The target is a helix-turn-helix domain protein from Planctomycetia.

Target sequence: MADLLLRDIDPDELRAGIVADVLAALRPVLFGLSEPRLVGGDRMAELAGVSRPTIDRAVRDGLIPSVLIGRRRLFDPQRVIDSLSSAGESRA

Starting minibinder: SRERESRRLIREFIRLIRRLVRADYKEAFRIAGKIARVVIRLARVATMETKMLVGEILDEAAEYASGKAKDEKAVLRRIDRLLRRLEKLA

Folding the sequences together gives this model.
Amino acid sequence: MADLLLRDIDPDELRAGIVADVLAALRPVLFGLSEPRLVGGDRMAELAGVSRPTIDRAVRDGLIPSVLIGRRRLFDPQRVIDSLSSAGESRA
Amino acid sequence: SRERESRRLIREFIRLIRRLVRADYKEAFRIAGKIARVVIRLARVATMETKMLVGEILDEAAEYASGKAKDEKAVLRRIDRLLRRLEKLA
């Protein structure tokens, strides 16, 4: 019984905690982490801020990772962005 | 078009963040719900540049809303600078 009373929380403190948690959780939603991990080439180009031909050339040159499933090439956005960032730095 | 929708959503997001930092906790809770709906829509139409700025603003706003920031005025100044950068995309 006393344990339950010790867990009562000030409504304002509870609201502050919920607001902060909601705002922090929106970052993954904003970048589409609720979507399937792999995306097609058009979506990958959109996410990377480049043209689709740029993605296609990067695949041909071995600069970004991809997976071929049937006839569709799919990408992990995080791995692709990481690869592009590393390639840019090494070309300095 | 996606660009017109993105600009409209950016303006609404800016308005909601400015309201959030002035609100008491009860009103901030309601505004956070409205921000969530705007962010879900932005996720579908916004450029990566817009998403990066919105994400940075969300991080700062979460710090401010927690009530645990060491220097709340510094957090508010960072939010203002980020909002001004985001406005240039609206």

All structures and binding effects here are computed, so they are plausible estimates rather than measurements.

Round 1 tries V39F/L42I/L58Y on the starting design. On binder helix 2, V39 rests against target L26 and L30, and L42 grazes L30; on helix 3, L58 meets target L26. The variant is predicted to bind more weakly, and no reliable bound arrangement emerges. Two new aromatic rings may crowd the same leucine patch, though no single substitution can be blamed.

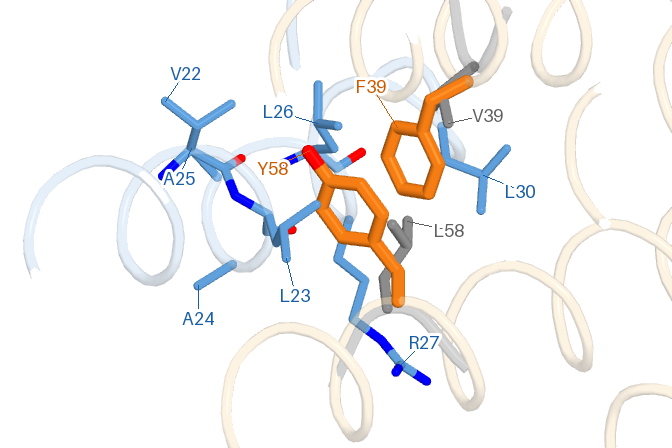
L58Y and V39F overlaid on the earlier pose, with old side chains gray, new ones orange, and target residues including L23, L26 and L30 blue. The close-ups each come from a single predicted structure, whose polar contacts are dashed; the text counts only contacts that most of the models share.

Round 2 makes M48F/K51L/A65V along binder helix 3. M48 touches target F31, K51 touches target L30 and F31, and A65 sits against target V19. The result is a predicted loss, so the starting design remains the current lead. The variant's placement is uncertain, which obscures the cause, but adding hydrophobic character is evidently not enough.

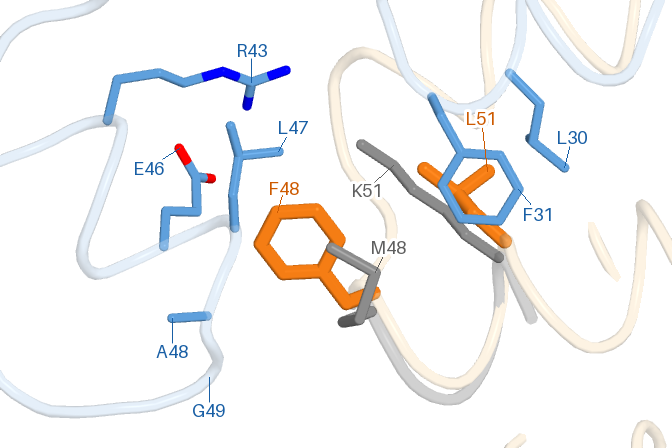
K51L and M48F overlaid on the earlier pose, near target L30 and F31.

Round 3 tests Y25D/A36S on helix 2, where Y25 lies against target D12 and A16, and A36 against target L26. Predicted binding is essentially unchanged, and the pair is set aside. S36 keeps the L26 contact, while D25 touches only target D12, bringing two negative charges together. A new contact between binder A32 and target V19 may offset that repulsion.

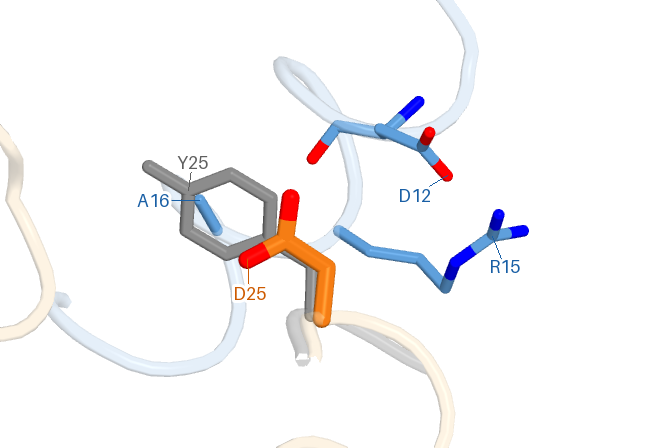
Y25D near target D12, R15 and A16, with the old binder overlaid on the new pose.

Round 4 introduces A43L/A62F. Binder A43, on helix 2, meets target L30, and A62, on helix 3, nestles among target A20, L23 and A24. The pair is predicted to destabilize the complex and is dropped. No dependable pose is found. Alanine lets helices approach closely, so either larger side chain could be holding them apart.

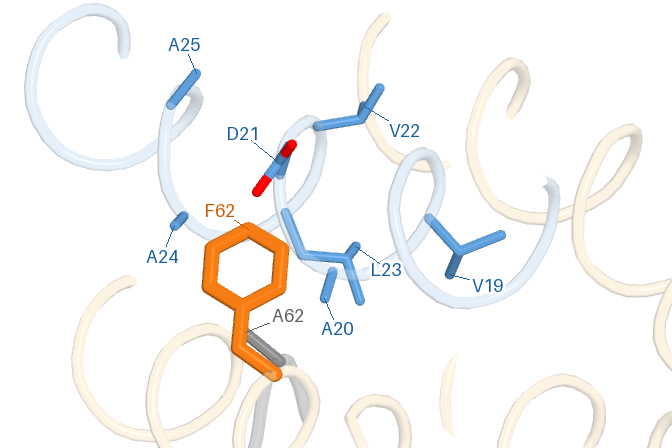
A62F overlaid on the earlier pose, beside target A20, L23 and A24.

Round 5 makes the single substitution G55Y on helix 3, where the glycine only brushes target R27 and L30. The modelled interaction gets stronger, and this becomes the current lead. Y55 reaches target R27, L30 and F31, along with I69, R72 and L74 on the strands. Binder M52 shifts from target F31 to I69, and binder M48 adds target P36. The ring probably fills space between the target's helix and strands that glycine leaves empty.

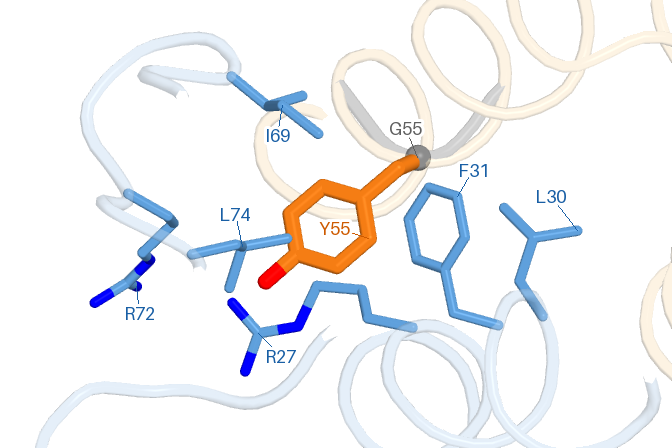
G55Y among target R27, L30, F31, I69, R72 and L74, with the old binder overlaid on the new pose.

Round 6 applies E56V/L58I to helix 3. E56 lies against target I69 and G70, and L58 against target L26 and R27. The design is predicted to bind much more tightly and becomes the current lead. V56 contacts target I69, R72 and L74, while I58 contacts target L23 and R27. Binder K51 gains a hydrogen bond to the target's L30 backbone and a salt bridge with its E35, and binder Y55 gives up target I69 and R72. Valine plausibly suits the hydrophobic strand surface better than a carboxylate, which is costly to bury, but the credit belongs to the pair.

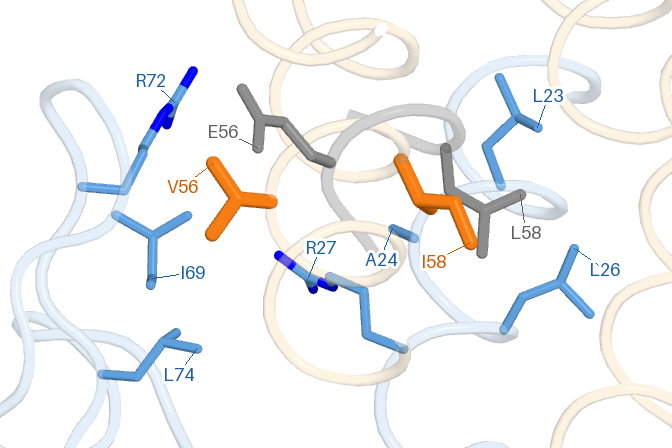
L58I and E56V with target L23, R27, I69, R72 and L74.

Round 7 tries L20F on helix 1, where the leucine just reaches target V19 and L23. A large predicted loss follows, and the current lead stands. F20 makes fuller contact with both residues, so the contacts do not explain the result. The ring may be awkward to accommodate among the binder's own helices.

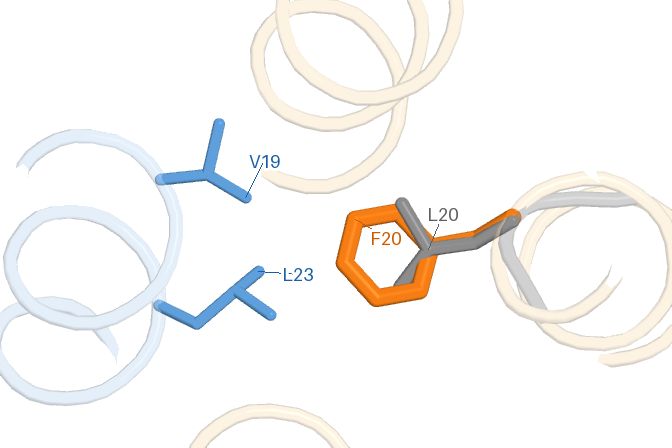
L20F beside target V19 and L23.

Round 8 combines I40Y/A43N/M48A. Binder I40 skims target V29, A43 meets target L30, and M48 covers target F31, P36 and L38. The modelled interaction gets much weaker, and the set is discarded. The binder has no well-defined placement. Trimming the methionine could remove useful packing, and asparagine is a poor partner for leucine, but neither effect is separated from that of the added tyrosine.

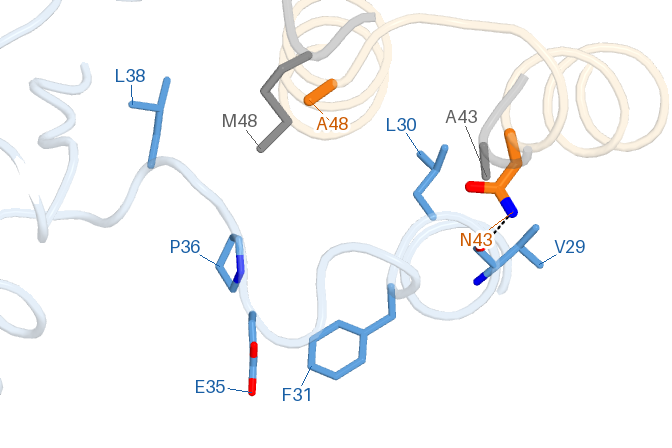
A43N and M48A with target L30, F31, P36 and L38.

Round 9 tests E60D/R78Y/R85Q. E60, on helix 3, forms a salt bridge with target R72. On helix 4, R78 touches target R71, close to the positive charges of both R71 and R72, while R85 grazes target I69 and G70. The set is predicted to destabilize the complex severely and is not kept. With no trustworthy pose, the cause is open: the shorter aspartate might miss the salt bridge, or the tyrosine might fit poorly.

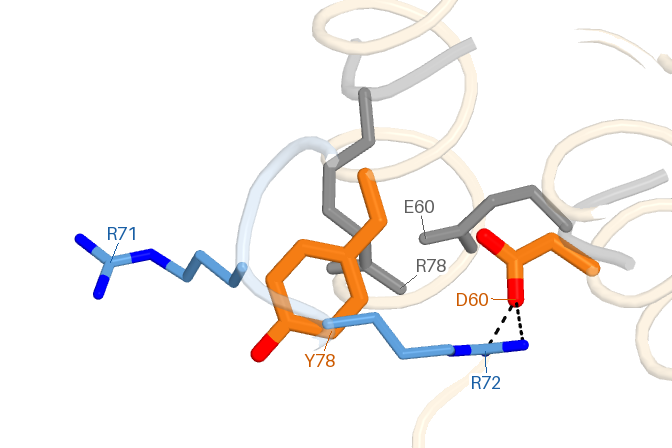
R78Y and E60D near target R71 and R72.

Round 10 makes L20F/Y25P. Binder L20 lightly touches target V19 and L23, and Y25 now rests on target R15 and A16. There is no clear predicted gain or loss, so the current lead stays. F20 again contacts V19 and L23, P25 meets target D12, and binder F29 adds target R15. Since L20F alone is so costly in round 7, proline appears to compensate, perhaps by letting this end of helix 2 settle against the target.

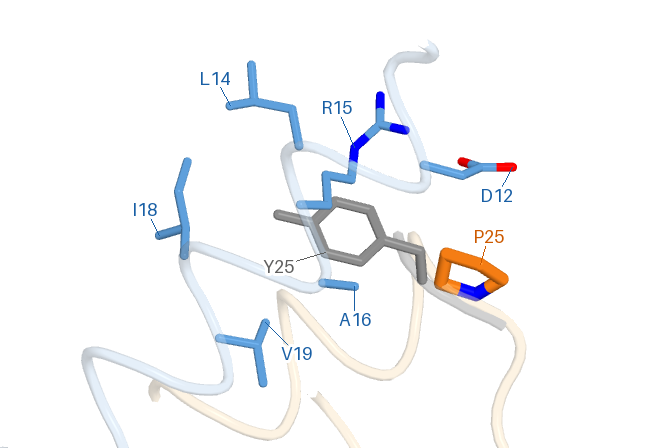
Y25P with target D12, R15 and A16.

Round 11 brings together Y25P/A36S/R78N. Y25 contacts target R15 and A16, A36 contacts target L26, and R78 sits by target R71 and R72. The combination is predicted to stabilize the complex and becomes the current lead. P25 meets target D12, while S36 and N78 keep their contacts with target L26 and R71, respectively. Binder K26 and F29 gain target R15, and binder A32 gains target V19. Round 10 supports a contribution from proline, and asparagine may ease charge repulsion. The serine's role is unresolved.

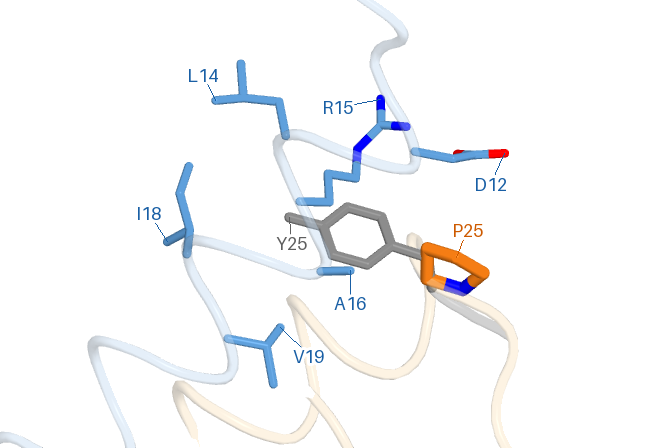
Y25P alongside target D12, R15, A16 and V19.

Round 12 tries I58W, replacing an isoleucine that lies against target L23 and R27. The variant is predicted to bind far more weakly and is dropped. W58 touches target L23, L26 and R27 and hydrogen bonds to the L23 backbone. However, binder A32, M48 and D59 lose their packing against target V19, L38 and R27, respectively. The bulky ring probably gains its local contacts at the expense of the wider fit.

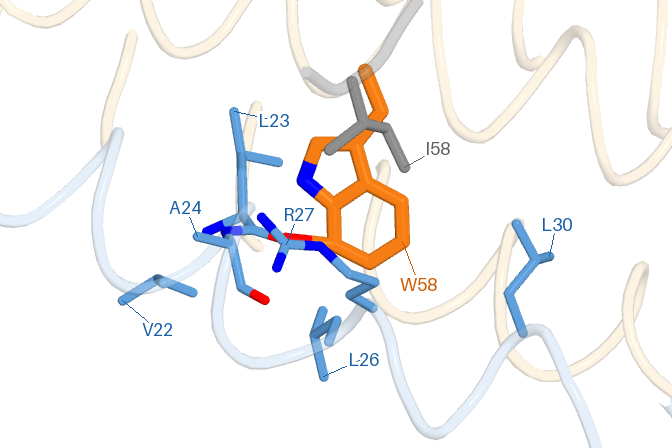
I58W among target L23, L26 and R27.

Round 13 makes N78K on helix 4, where the asparagine touches target R71. The predicted loss is large, and N78 stays. The variant cannot be placed with confidence, but lysine restores a positive charge near target R71 and R72. Repulsion is a likely cause, consistent with the removal of arginine in round 11.

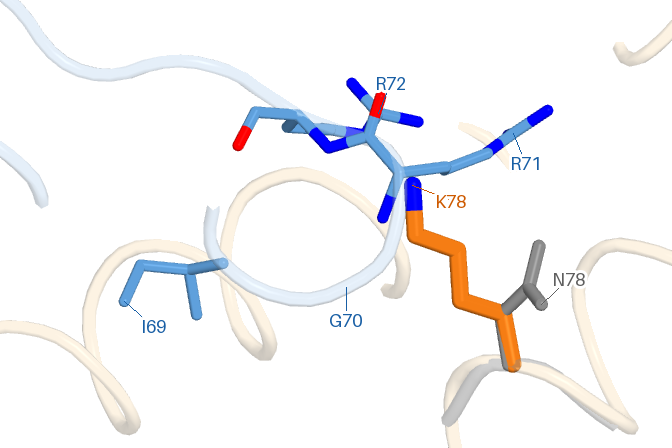
N78K overlaid on the earlier pose, near target R71 and R72.

Round 14 applies V56E/I58L, restoring two starting residues. V56 contacts target I69, R72 and L74, and I58 contacts target L23 and R27. The modelled interaction weakens sharply, leaving the current lead in place. E56 returns to target I69 and G70, and L58 to target L26 and R27, while binder M48 and M52 both lose target L38. This mirrors round 6 and suggests that the branched pair helps seat helix 3, again without showing which member matters more.

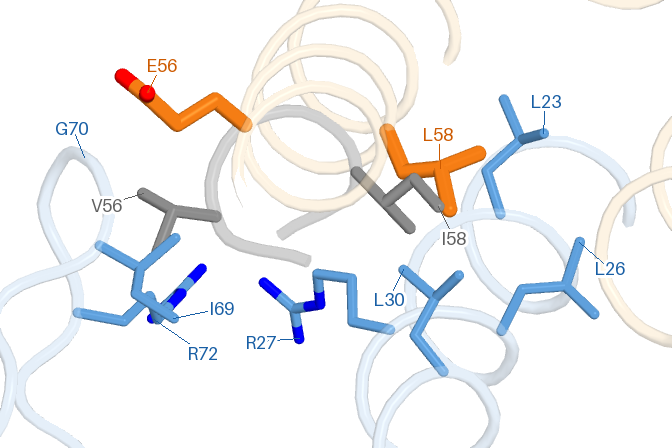
I58L and V56E with target L23, L26, R27, I69, G70 and R72.

Round 15 tests P25W, where the proline touches target D12. The substitution is predicted to destabilize the complex greatly, and proline is retained. W25 leans on target R15, binder K26 and F29 lose that arginine, and binder A32 loses target V19. Tyrosine at position 25 can also occupy R15, so a large ring here may keep its neighbors from packing well.

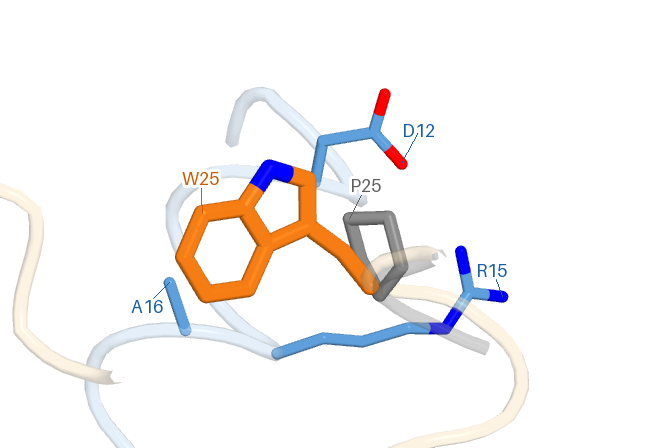
P25W beside target D12, R15 and A16.

Round 16 makes Y55G, removing a ring that contacts target R27, L30, F31 and L74. The design is predicted to bind much more weakly, so Y55 stays. The glycine backbone hydrogen bonds to target R27, but binder I58 loses its contact with R27, and binder D59 loses its salt bridge with target R72. As in round 5, the tyrosine appears to fill a gap, and it may support the surrounding contacts too.

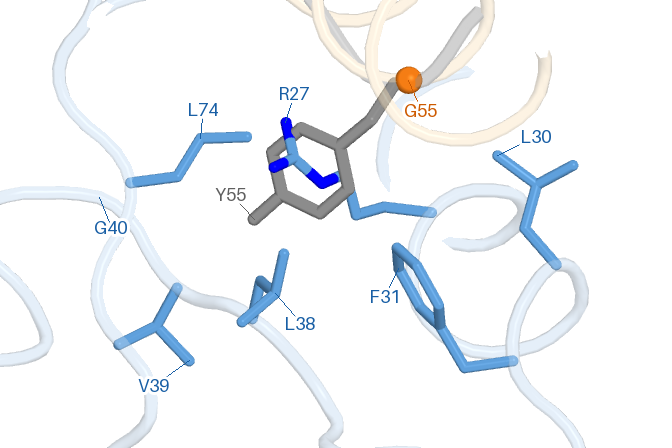
Y55G with target R27, L30, F31 and L74.

Round 17 combines A32V/Y55G/R85K. Binder A32 touches target V19, Y55 spans target R27, L30, F31 and L74, and R85 brushes target I69 and G70. The outcome is a steep predicted loss, and nothing is carried forward. V32 reaches target V19, V22 and L23, G55 again hydrogen bonds to R27, and K85 finds no lasting partner. Losing the tyrosine could account for the result by itself; the other substitutions do not rescue it.

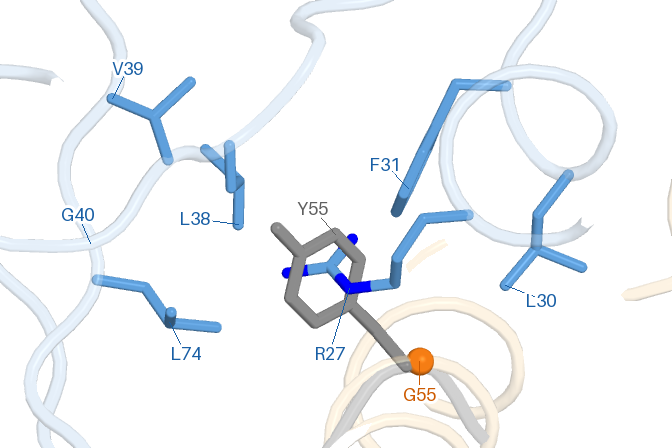
Y55G near target R27, L30, F31, L38 and L74.

Round 18 tries L20Y/K51V. Binder L20 grazes target V19 and L23, while K51 lies against target L30, hydrogen bonds to its backbone and pairs with target E35. The modelled interaction gets far weaker, and the pair is discarded. No convincing bound arrangement emerges. Valine cannot make the lysine's polar contacts, and round 7 disfavors a ring at binder position 20, so either substitution could be responsible.

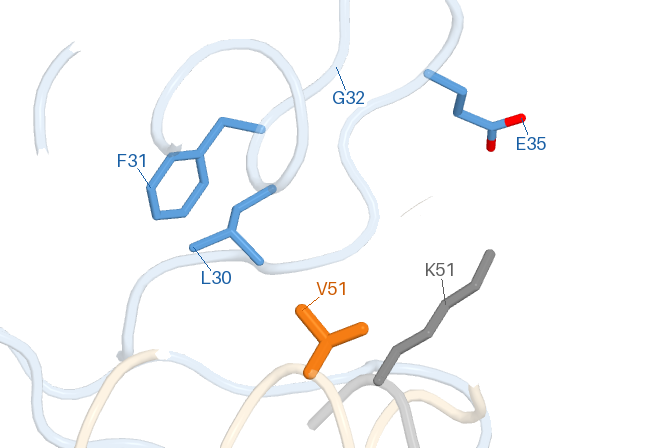
K51V beside target L30, F31 and E35.

The best design overall comes from round 11. It carries Y25P/A36S/G55Y/E56V/L58I/R78N, has a confidently modelled interface, and is predicted to bind much more tightly than the starting design.

Final sequence: SRERESRRLIREFIRLIRRLVRADPKEAFRIAGKISRVVIRLARVATMETKMLVYVIIDEAAEYASGKAKDEKAVLRNIDRLLRRLEKLA

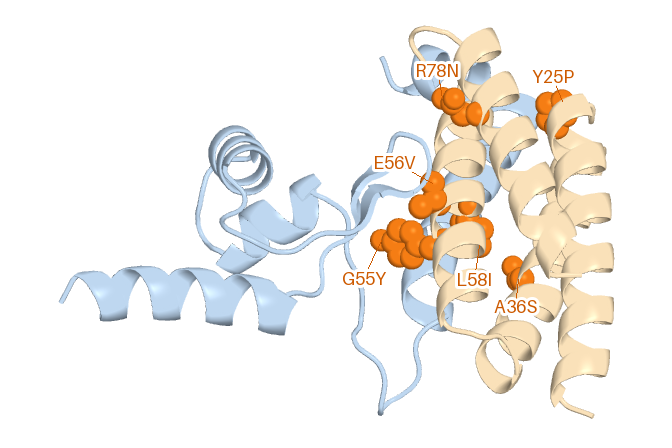
The whole final complex, with the target pale blue, the binder pale orange, and side chains that differ from the start as orange spheres.

The predictions favor a binder that follows the target's hydrophobic helix face, from V19 through L23 and L26 to L30, and also reaches I69 and L74 on its strands. Binder F29, A32, I35, V39 and A43 line the helix face. Helix 3 joins the two surfaces, with tyrosine at 55 as the best-supported choice and the branched hydrophobic residues V56 and I58 favored as a pair. Binder M48 and M52 extend the packing to the loop around target L38.

At the edges, the predictions favor compact proline at binder position 25 and neutral asparagine over lysine at 78. Binder D59, E60 and E63 supply negative charge to the patch formed by target R27, R71 and R72, and binder K51 pairs with target E35, though none of these salt bridges is tested alone.

The clearest things to avoid in the binder are glycine at 55, tryptophan at 25 or 58, phenylalanine at 20, and positive charge at 78. Larger side chains at 39, 43 and 62 are also suspect, but only on evidence from combined substitutions. Added bulk is predicted to help where it fills an open space, as at 55, and can hurt elsewhere even when it makes new contacts.